Side-chain chemistry of a minibinder for a metal/formaldehyde-sensitive transcriptional repressor

How does a small protein cover a surface that is both oily and charged? The helices of this target, a metal/formaldehyde-sensitive transcriptional repressor, display leucine, isoleucine, valine and methionine among lysines and glutamates. A partner must shield the hydrocarbon from water while leaving the charges solvated or paired. Our candidate is a 65-residue minibinder with two helices.

Target sequence: MSHIGQDKKILNRVKRLKGQINSIEHAVEQPDISCIEILQQVAAIKGAINGLMSELMEQHLHHHVLKDAQVDQNELDEFLKVLKRYG

Starting binder: NPNKSPSKRVILRIAVIILTDAIEIVEKLIEEASKFKDSKLRDILVEFLEEIKRRLEKAKRRLEQ

Structure prediction before any mutation:
Amino acid sequence: MSHIGQDKKILNRVKRLKGQINSIEHAVEQPDISCIEILQQVAAIKGAINGLMSELMEQHLHHHVLKDAQVDQNELDEFLKVLKRYG
Amino acid sequence: NPNKSPSKRVILRIAVIILTDAIEIVEKLIEEASKFKDSKLRDILVEFLEEIKRRLEKAKRRLEQ
Repeated sequence: MSHIGQDKKILNRVKRLKGQINSIEHAVEQPDISCIEILQQVAAIKGAINGLMSELMEQHLHHHVLKDAQVDQNELDEFLKVLKRYG
Repeated sequence: NPNKSPSKRVILRIAVIILTDAIEIVEKLIEEASKFKDSKLRDILVEFLEEIKRRLEKAKRRLEQ
């Protein structure tokens, strides 16, 4: 079971989140803080973190659960779509 | 600013609430990442997520000032 593609997805999300963290750190240090900008950046950070959670849960399910080879792949795909929608 | 707008205070408080929620999600991410059996990926991801948690907590404290 290859995780190279999963590693790249995780690493790309990590890279984007690092940039978002750098930006929010800069924004909160400004003397004339923009409340709307802060709210937008925090919402984006939460969304990025939720996306990373969904990706990790997908990789964890693939490795941990699907090794039993009893899971319907279509049913699993629908479950993961729900997680990404709410997560 | 001694003339701070009430709506600025409300918007910043909402941002703090969302940031607190994000930090809790990062805590769950650390927990899930710790379950990875590939020790190299696990260690890198856990270390990164713990750093992200610390930086978000710092940003939250700045917004609360």

Structures and binding outcomes here all come from computed predictions of the interface, not from measurement. Each step changes the binder and is compared with the parent sequence, meaning the best design so far.

1. Q: Leu29, in the binder's first helix, rests against the target's Leu52 and Met53. What does Leu29Arg do? A: The variant ranks far lower, and the parent sequence stays. No reliable complex is predicted, plausibly because a charged group is costly to bury in this nonpolar patch.

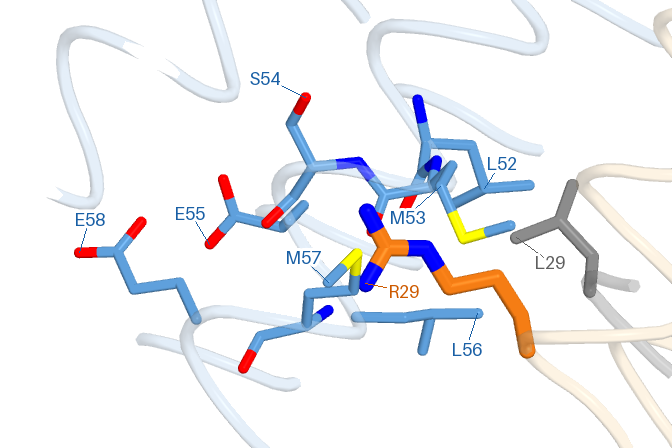
Leu29Arg overlaid on the parent's pose near target Leu52, Met53 and Leu56, with the old side chain gray, the new one orange and target residues blue. In every panel, a dashed line is a polar contact in that particular model; the description keeps to bonds found in a majority of the models.

2. Q: In the binder's second helix, Ile52 meets target Ile21. How does Ile52Phe fare? A: It ranks far lower and is dropped. The binder has no dependable placement. Both side chains are hydrophobic, so the likely trouble is shape: a broad, rigid ring may not fit where isoleucine does.

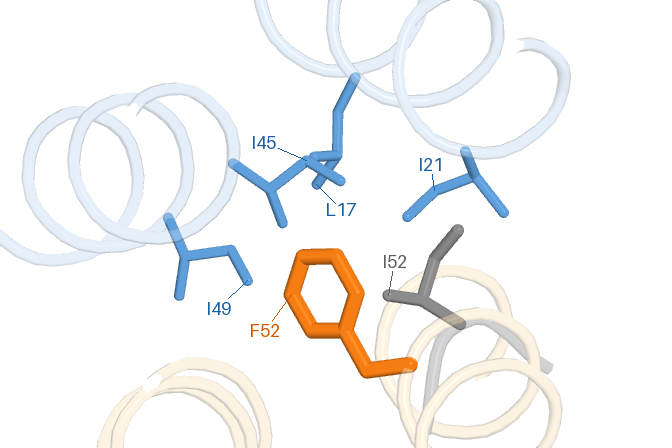
Ile52Phe superimposed on the parent's pose, among target Leu17, Ile21, Ile45 and Ile49.

3. Q: Asn1, at the binder's tip, makes no lasting contact with the target. What follows from Asn1Pro? A: The ranking is essentially unchanged, and Asn1 stays. Proline finds no steady partner either, as we might expect outside the interface.

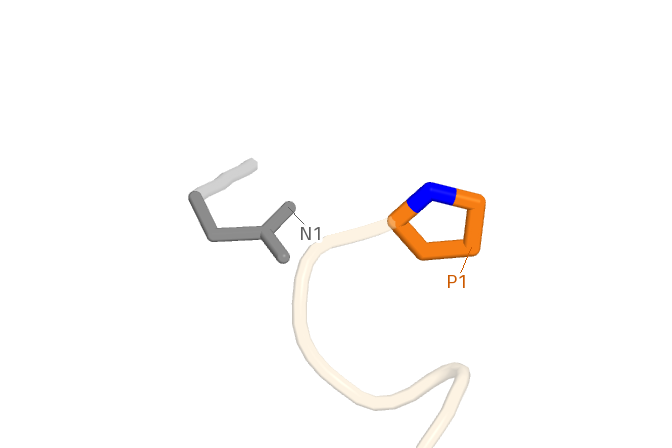
Asn1Pro, with the old binder overlaid on the new pose and no target residue near enough to draw.

4. Q: Glu32, late in the binder's first helix, only grazes target Met53 and His60. What happens with Glu32Arg? A: This change ranks far lower and is set aside. The prediction settles on no trustworthy arrangement. Such light contacts do not explain the loss, though reversing the charge may upset the local electrostatics.

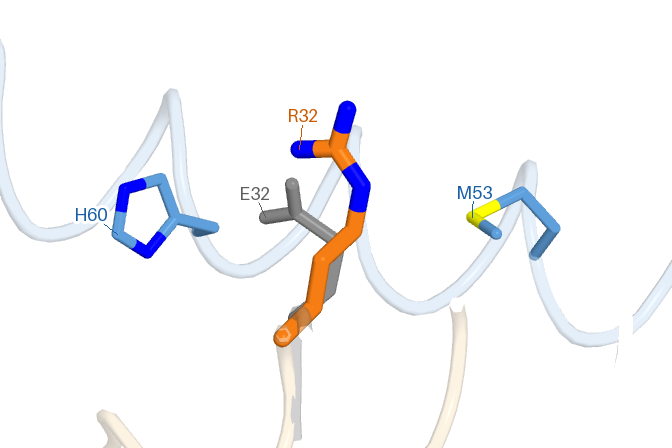
Glu32Arg beside target Met53 and His60.

5. Q: Lys8, near the start of the binder's first helix, lies against target Cys35. Where does Lys8Asp rank? A: Far higher, and it becomes the parent sequence. Asp8 touches the same cysteine, so contacts alone give no explanation. Perhaps the negative charge stabilizes the helix's amino end and eases repulsion near the binder's own Lys4 and Arg9.

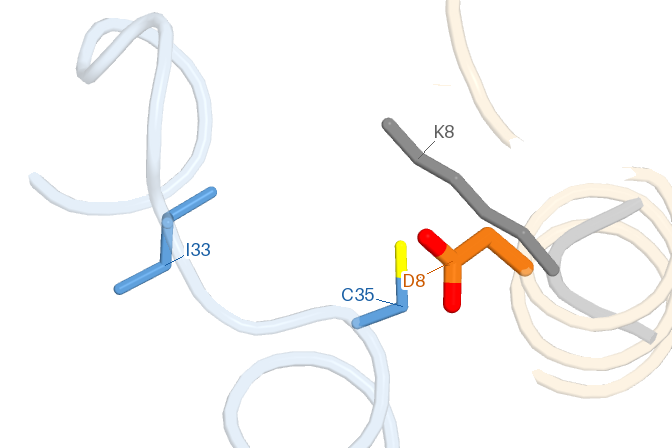
Lys8Asp with target Ile33 and Cys35.

6. Q: Binder Val26, in the first helix, contacts target Ile49, while binder Leu45, in the second, contacts target Leu56. What comes of Val26Glu with Leu45Trp? A: The pair ranks far lower, and neither is kept. No credible complex emerges. A buried carboxylate or an oversized indole could be responsible, and this step cannot separate them.

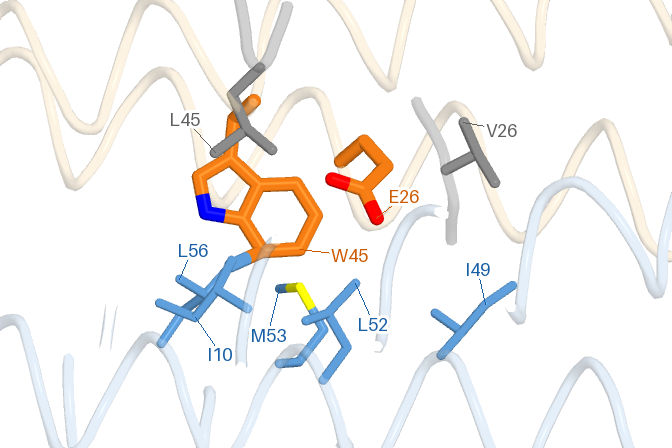
Val26Glu and Leu45Trp amid target Ile10, Ile49, Leu52, Met53 and Leu56.

7. Q: In the current parent sequence, Glu32 leans on target Met53 and Met57. What about Glu32Met? A: It ranks lower, so glutamate remains. The methionine reaches target Leu56 and Met57, but binder Leu29 and Leu45 both lose target Leu56, and binder Lys37 loses target His64. The new contact may come at the expense of its neighbours' packing.

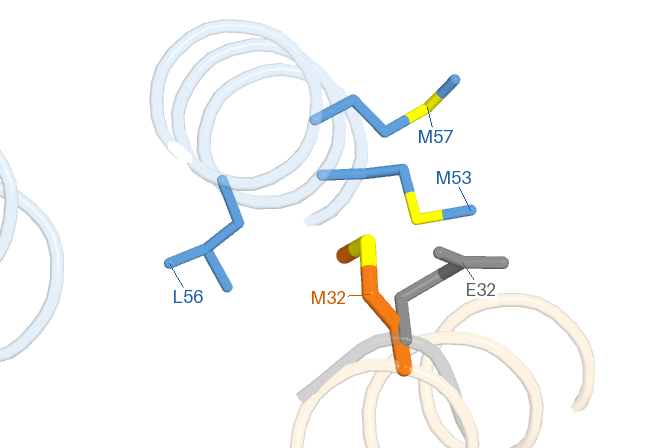
Glu32Met next to target Met53, Leu56 and Met57.

8. Q: At opposite ends of the binder's second helix, Leu41 brushes target Asp7 and Ala59 brushes target Val28. How do Leu41Phe and Ala59Ile fare together? A: They rank higher, and both enter the parent sequence. Phe41 meets target Ile10, and Ile59 meets target Ile24 and Glu25, although packing is lost between binder Lys37 and target His64 and between binder Arg55 and target Glu25. Added bulk probably fills spare room, but neither change can claim the credit alone.

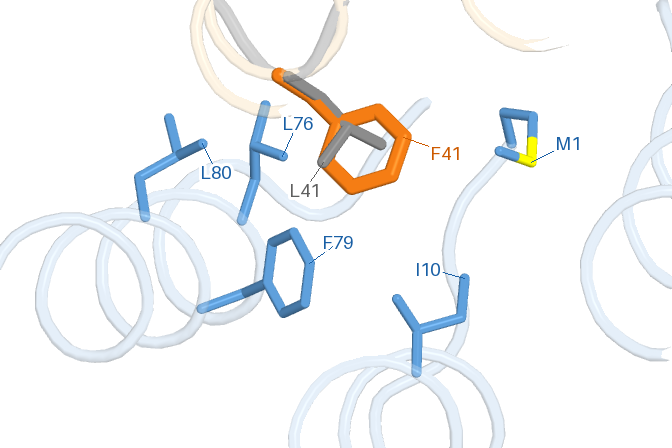
Leu41Phe, with the old binder overlaid on the new pose, near target Met1, Ile10, Leu76, Phe79 and Leu80.

9. Q: Lys4, in the binder's opening loop, touches target Cys35. What is the effect of Lys4Leu? A: The two designs rank about level, and lysine stays. Leucine only skims target Ile33 and Cys35, presumably burying too little surface to matter.

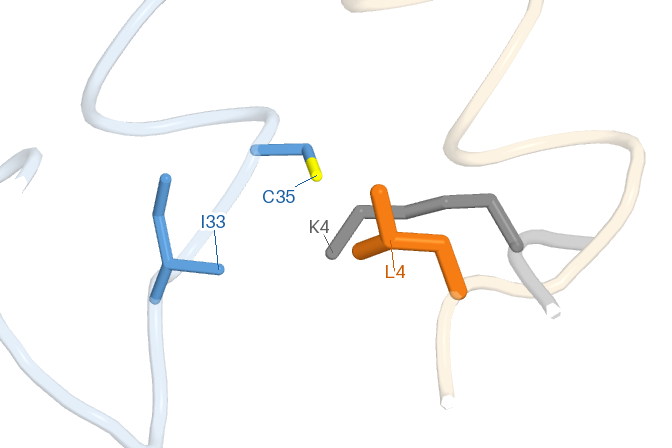
Lys4Leu near target Ile33 and Cys35.

10. Q: Phe48, midway along the binder's second helix, covers target Val14 and Lys18. What does Phe48Ser bring? A: A higher rank, and Ser48 is carried forward. The serine hydrogen-bonds to target Lys18, which also gains a salt bridge with binder Glu51. Binder Phe41 picks up target Leu11, while binder Asp38 comes near the like charge of target Asp7. Polar partners seem to suit the lysine better than a ring does.

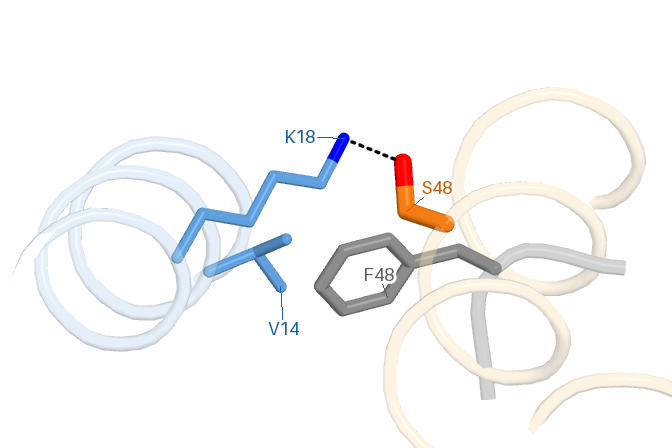
Phe48Ser facing target Val14 and Lys18.

11. Q: Binder Glu32 now contacts target Met57 and shares a backbone hydrogen bond with target His60. Where does Glu32Phe land? A: About level with the parent sequence, which stands. The ring lies against target Leu56, Met57 and His60, and binder Leu45 regains target Leu56. This extra packing may just offset the lost hydrogen bond.

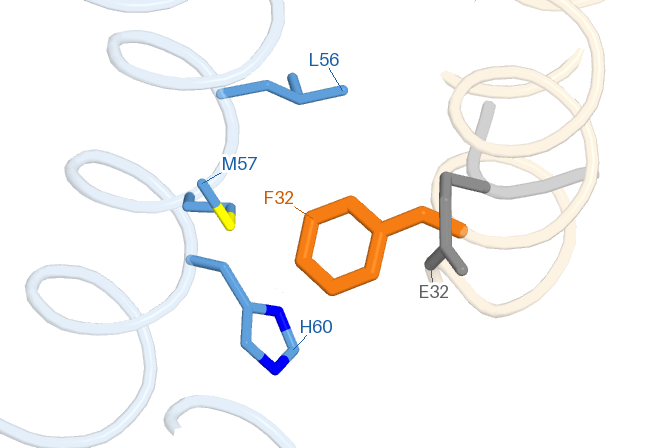
Glu32Phe alongside target Leu56, Met57 and His60.

12. Q: Asp21, in the binder's first helix, sits against target Lys46 and forms a salt bridge with it. What does Asp21Arg do? A: The rank hardly moves, and aspartate is retained. Arginine still lies along the lysine, without the bridge. That ion pair may be worth little, as is common when water competes for the charges.

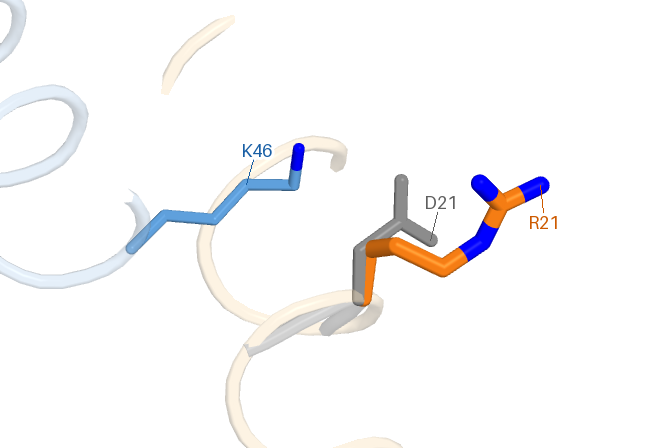
Asp21Arg opposite target Lys46.

13. Q: Ile14, in the binder's first helix, presses on target Leu39. How does Ile14Leu compare? A: It ranks about the same and is not adopted. Leucine makes only glancing contact, but binder Ile11 and Ala15 also cover target Leu39 and may make up the difference.

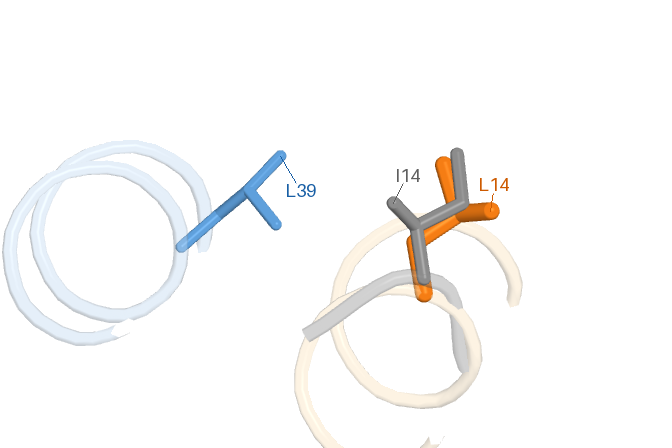
Ile14Leu beside target Leu39.

14. Q: Ala22, midway along the binder's first helix, tucks against target Lys46. What results from Ala22Gly? A: There is no clear shift in rank, so alanine stays. Glycine scarcely reaches target Lys46 and Ile49, and binder Leu19 loses target Val42. The methyl group apparently contributes little.

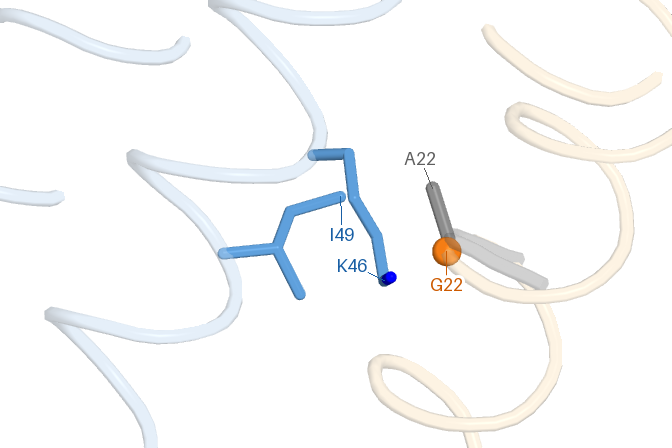
Ala22Gly near target Lys46 and Ile49.

15. Q: Binder Phe41 now touches target Asp7, Ile10 and Leu11. What happens on reverting it with Phe41Leu? A: The result is roughly a tie, and Phe41 stays. Leucine keeps target Leu11, and binder Glu32 gains target Leu56. The ring looks dispensable, hinting that Ala59Ile mattered more in step 8, although the parent sequence has since changed.

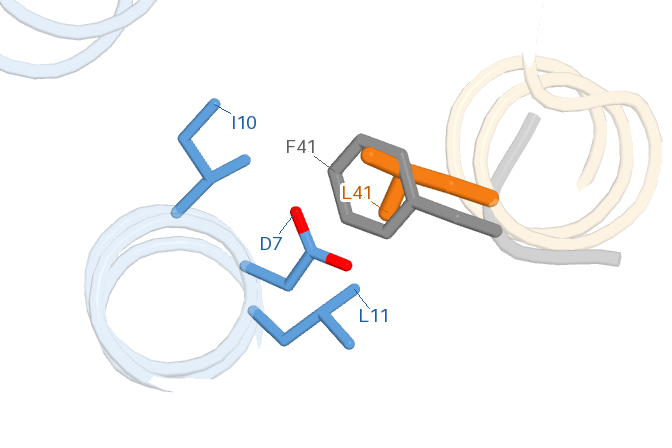
Phe41Leu with target Asp7, Ile10 and Leu11.

16. Q: Binder Ile25, in the first helix, contacts target Ile49 and Met53. Binder Arg55, in the second, lies on target Ile21, hydrogen-bonds to target Asn22 and forms a salt bridge with target Glu25. What of Ile25Asn plus Arg55Pro? A: Together they rank lower and are discarded. Asn25 hydrogen-bonds to target Asn50, Pro55 retains only target Ile21, and binder Ser48 loses its bond to target Lys18. Proline may distort the helix besides removing polar links, though lost packing at binder position 25 could contribute.

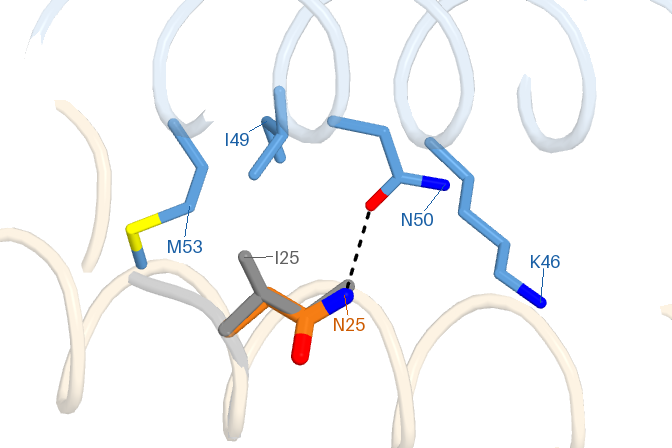
Ile25Asn among target Lys46, Ile49, Asn50 and Met53.

17. Q: Binder Ile25 still contacts target Ile49 and Met53, and Phe36, in the loop between the binder's helices, meets target Leu56, Gln59 and His60. How do Ile25Gly and Phe36Trp fare? A: They rank alongside the parent sequence, which is kept. Glycine hardly reaches target Ile49, while tryptophan spans target Ile10, Leu56 and Gln59. The binder's own Leu56 gains target Ile45, but binder Leu29 loses target Leu56 and binder Glu32 loses its bond to target His60. Both changes may be mild, or their effects may cancel.

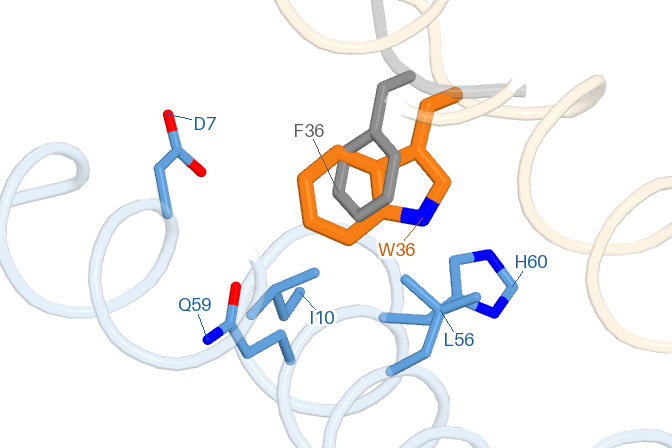
Phe36Trp surrounded by target Asp7, Ile10, Leu56, Gln59 and His60.

18. Q: With binder Ala22 against target Lys46, and binder Phe36 against target Leu56, Gln59 and His60, what do Ala22Trp and Phe36Tyr produce? A: A far lower rank, so neither goes forward. The complex cannot be modelled with confidence. Crowding by tryptophan in an alanine's place seems likelier than harm from tyrosine's hydroxyl, but neither is tested alone.

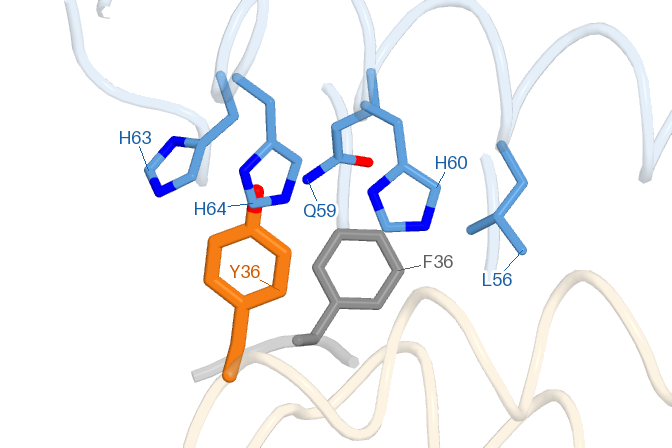
Phe36Tyr placed on the parent's pose, near target Leu56, Gln59, His60, His63 and His64.

19. Q: In the binder's first helix, Ala15 faces target Leu39, and Leu29 faces target Leu52, Met53 and Leu56. What follows from Ala15Phe with Leu29Val? A: This variant ranks far lower and is dropped. Phe15 touches target Cys35, Ile38 and Leu39, but binder Ile11 and Ile14 lose target Leu39, and binder Leu12 loses target Cys35. Val29 keeps only target Leu52 and Met53. The ring may wedge the helices apart, and the shorter valine may add to the loss.

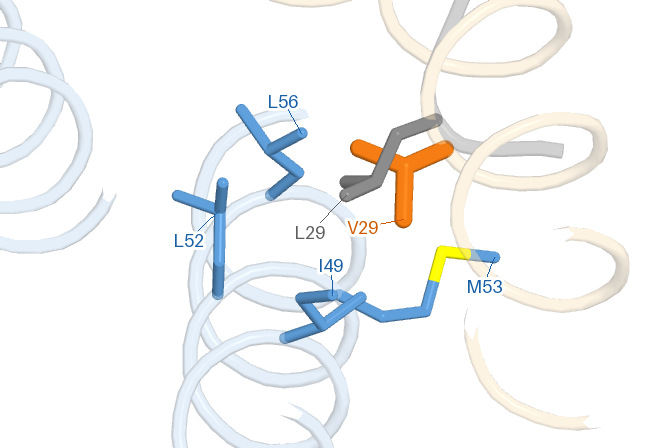
Leu29Val with target Ile49, Leu52, Met53 and Leu56.

The best design overall is the parent sequence established in step 10, carrying Lys8Asp, Leu41Phe, Phe48Ser and Ala59Ile. It ranks far higher than the start, and its interface is predicted with confidence.

Final binder: NPNKSPSDRVILRIAVIILTDAIEIVEKLIEEASKFKDSKFRDILVESLEEIKRRLEKIKRRLEQ

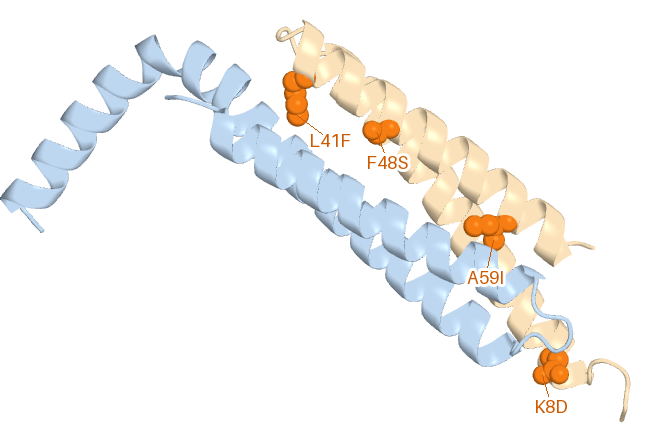
The whole final complex, with the target pale blue, the binder pale orange and the side chains that differ from the start as orange spheres.

So what does this target want from a binder? The predictions favor a largely aliphatic face on the first helix. Binder Ile11, Leu12 and Ala15 cover the region of target Cys35 and Leu39, binder Ile18 and Leu19 cover target Val42, and binder Ile25, Val26 and Leu29 follow the target's nonpolar stripe from Ile49 to Leu56, where binder Phe36 adds a ring. At binder position 8, aspartate is strongly preferred to lysine.

On the second helix, the predictions favor mixed chemistry: isoleucines at binder positions 52 and 59 against target Ile21 and Ile24, a small polar Ser48 working with Glu51 at target Lys18, and Arg55 reaching target Asn22 and Glu25. Binder positions 1, 4, 14, 21 and 41 tolerate the alternatives tried.

They disfavor arginine at binder position 29 or 32, methionine at 32 and phenylalanine at 52. The paired changes also warn, with less certainty about the cause, against large rings at binder positions 15, 22 and 45, a charge at 26 and proline at 55.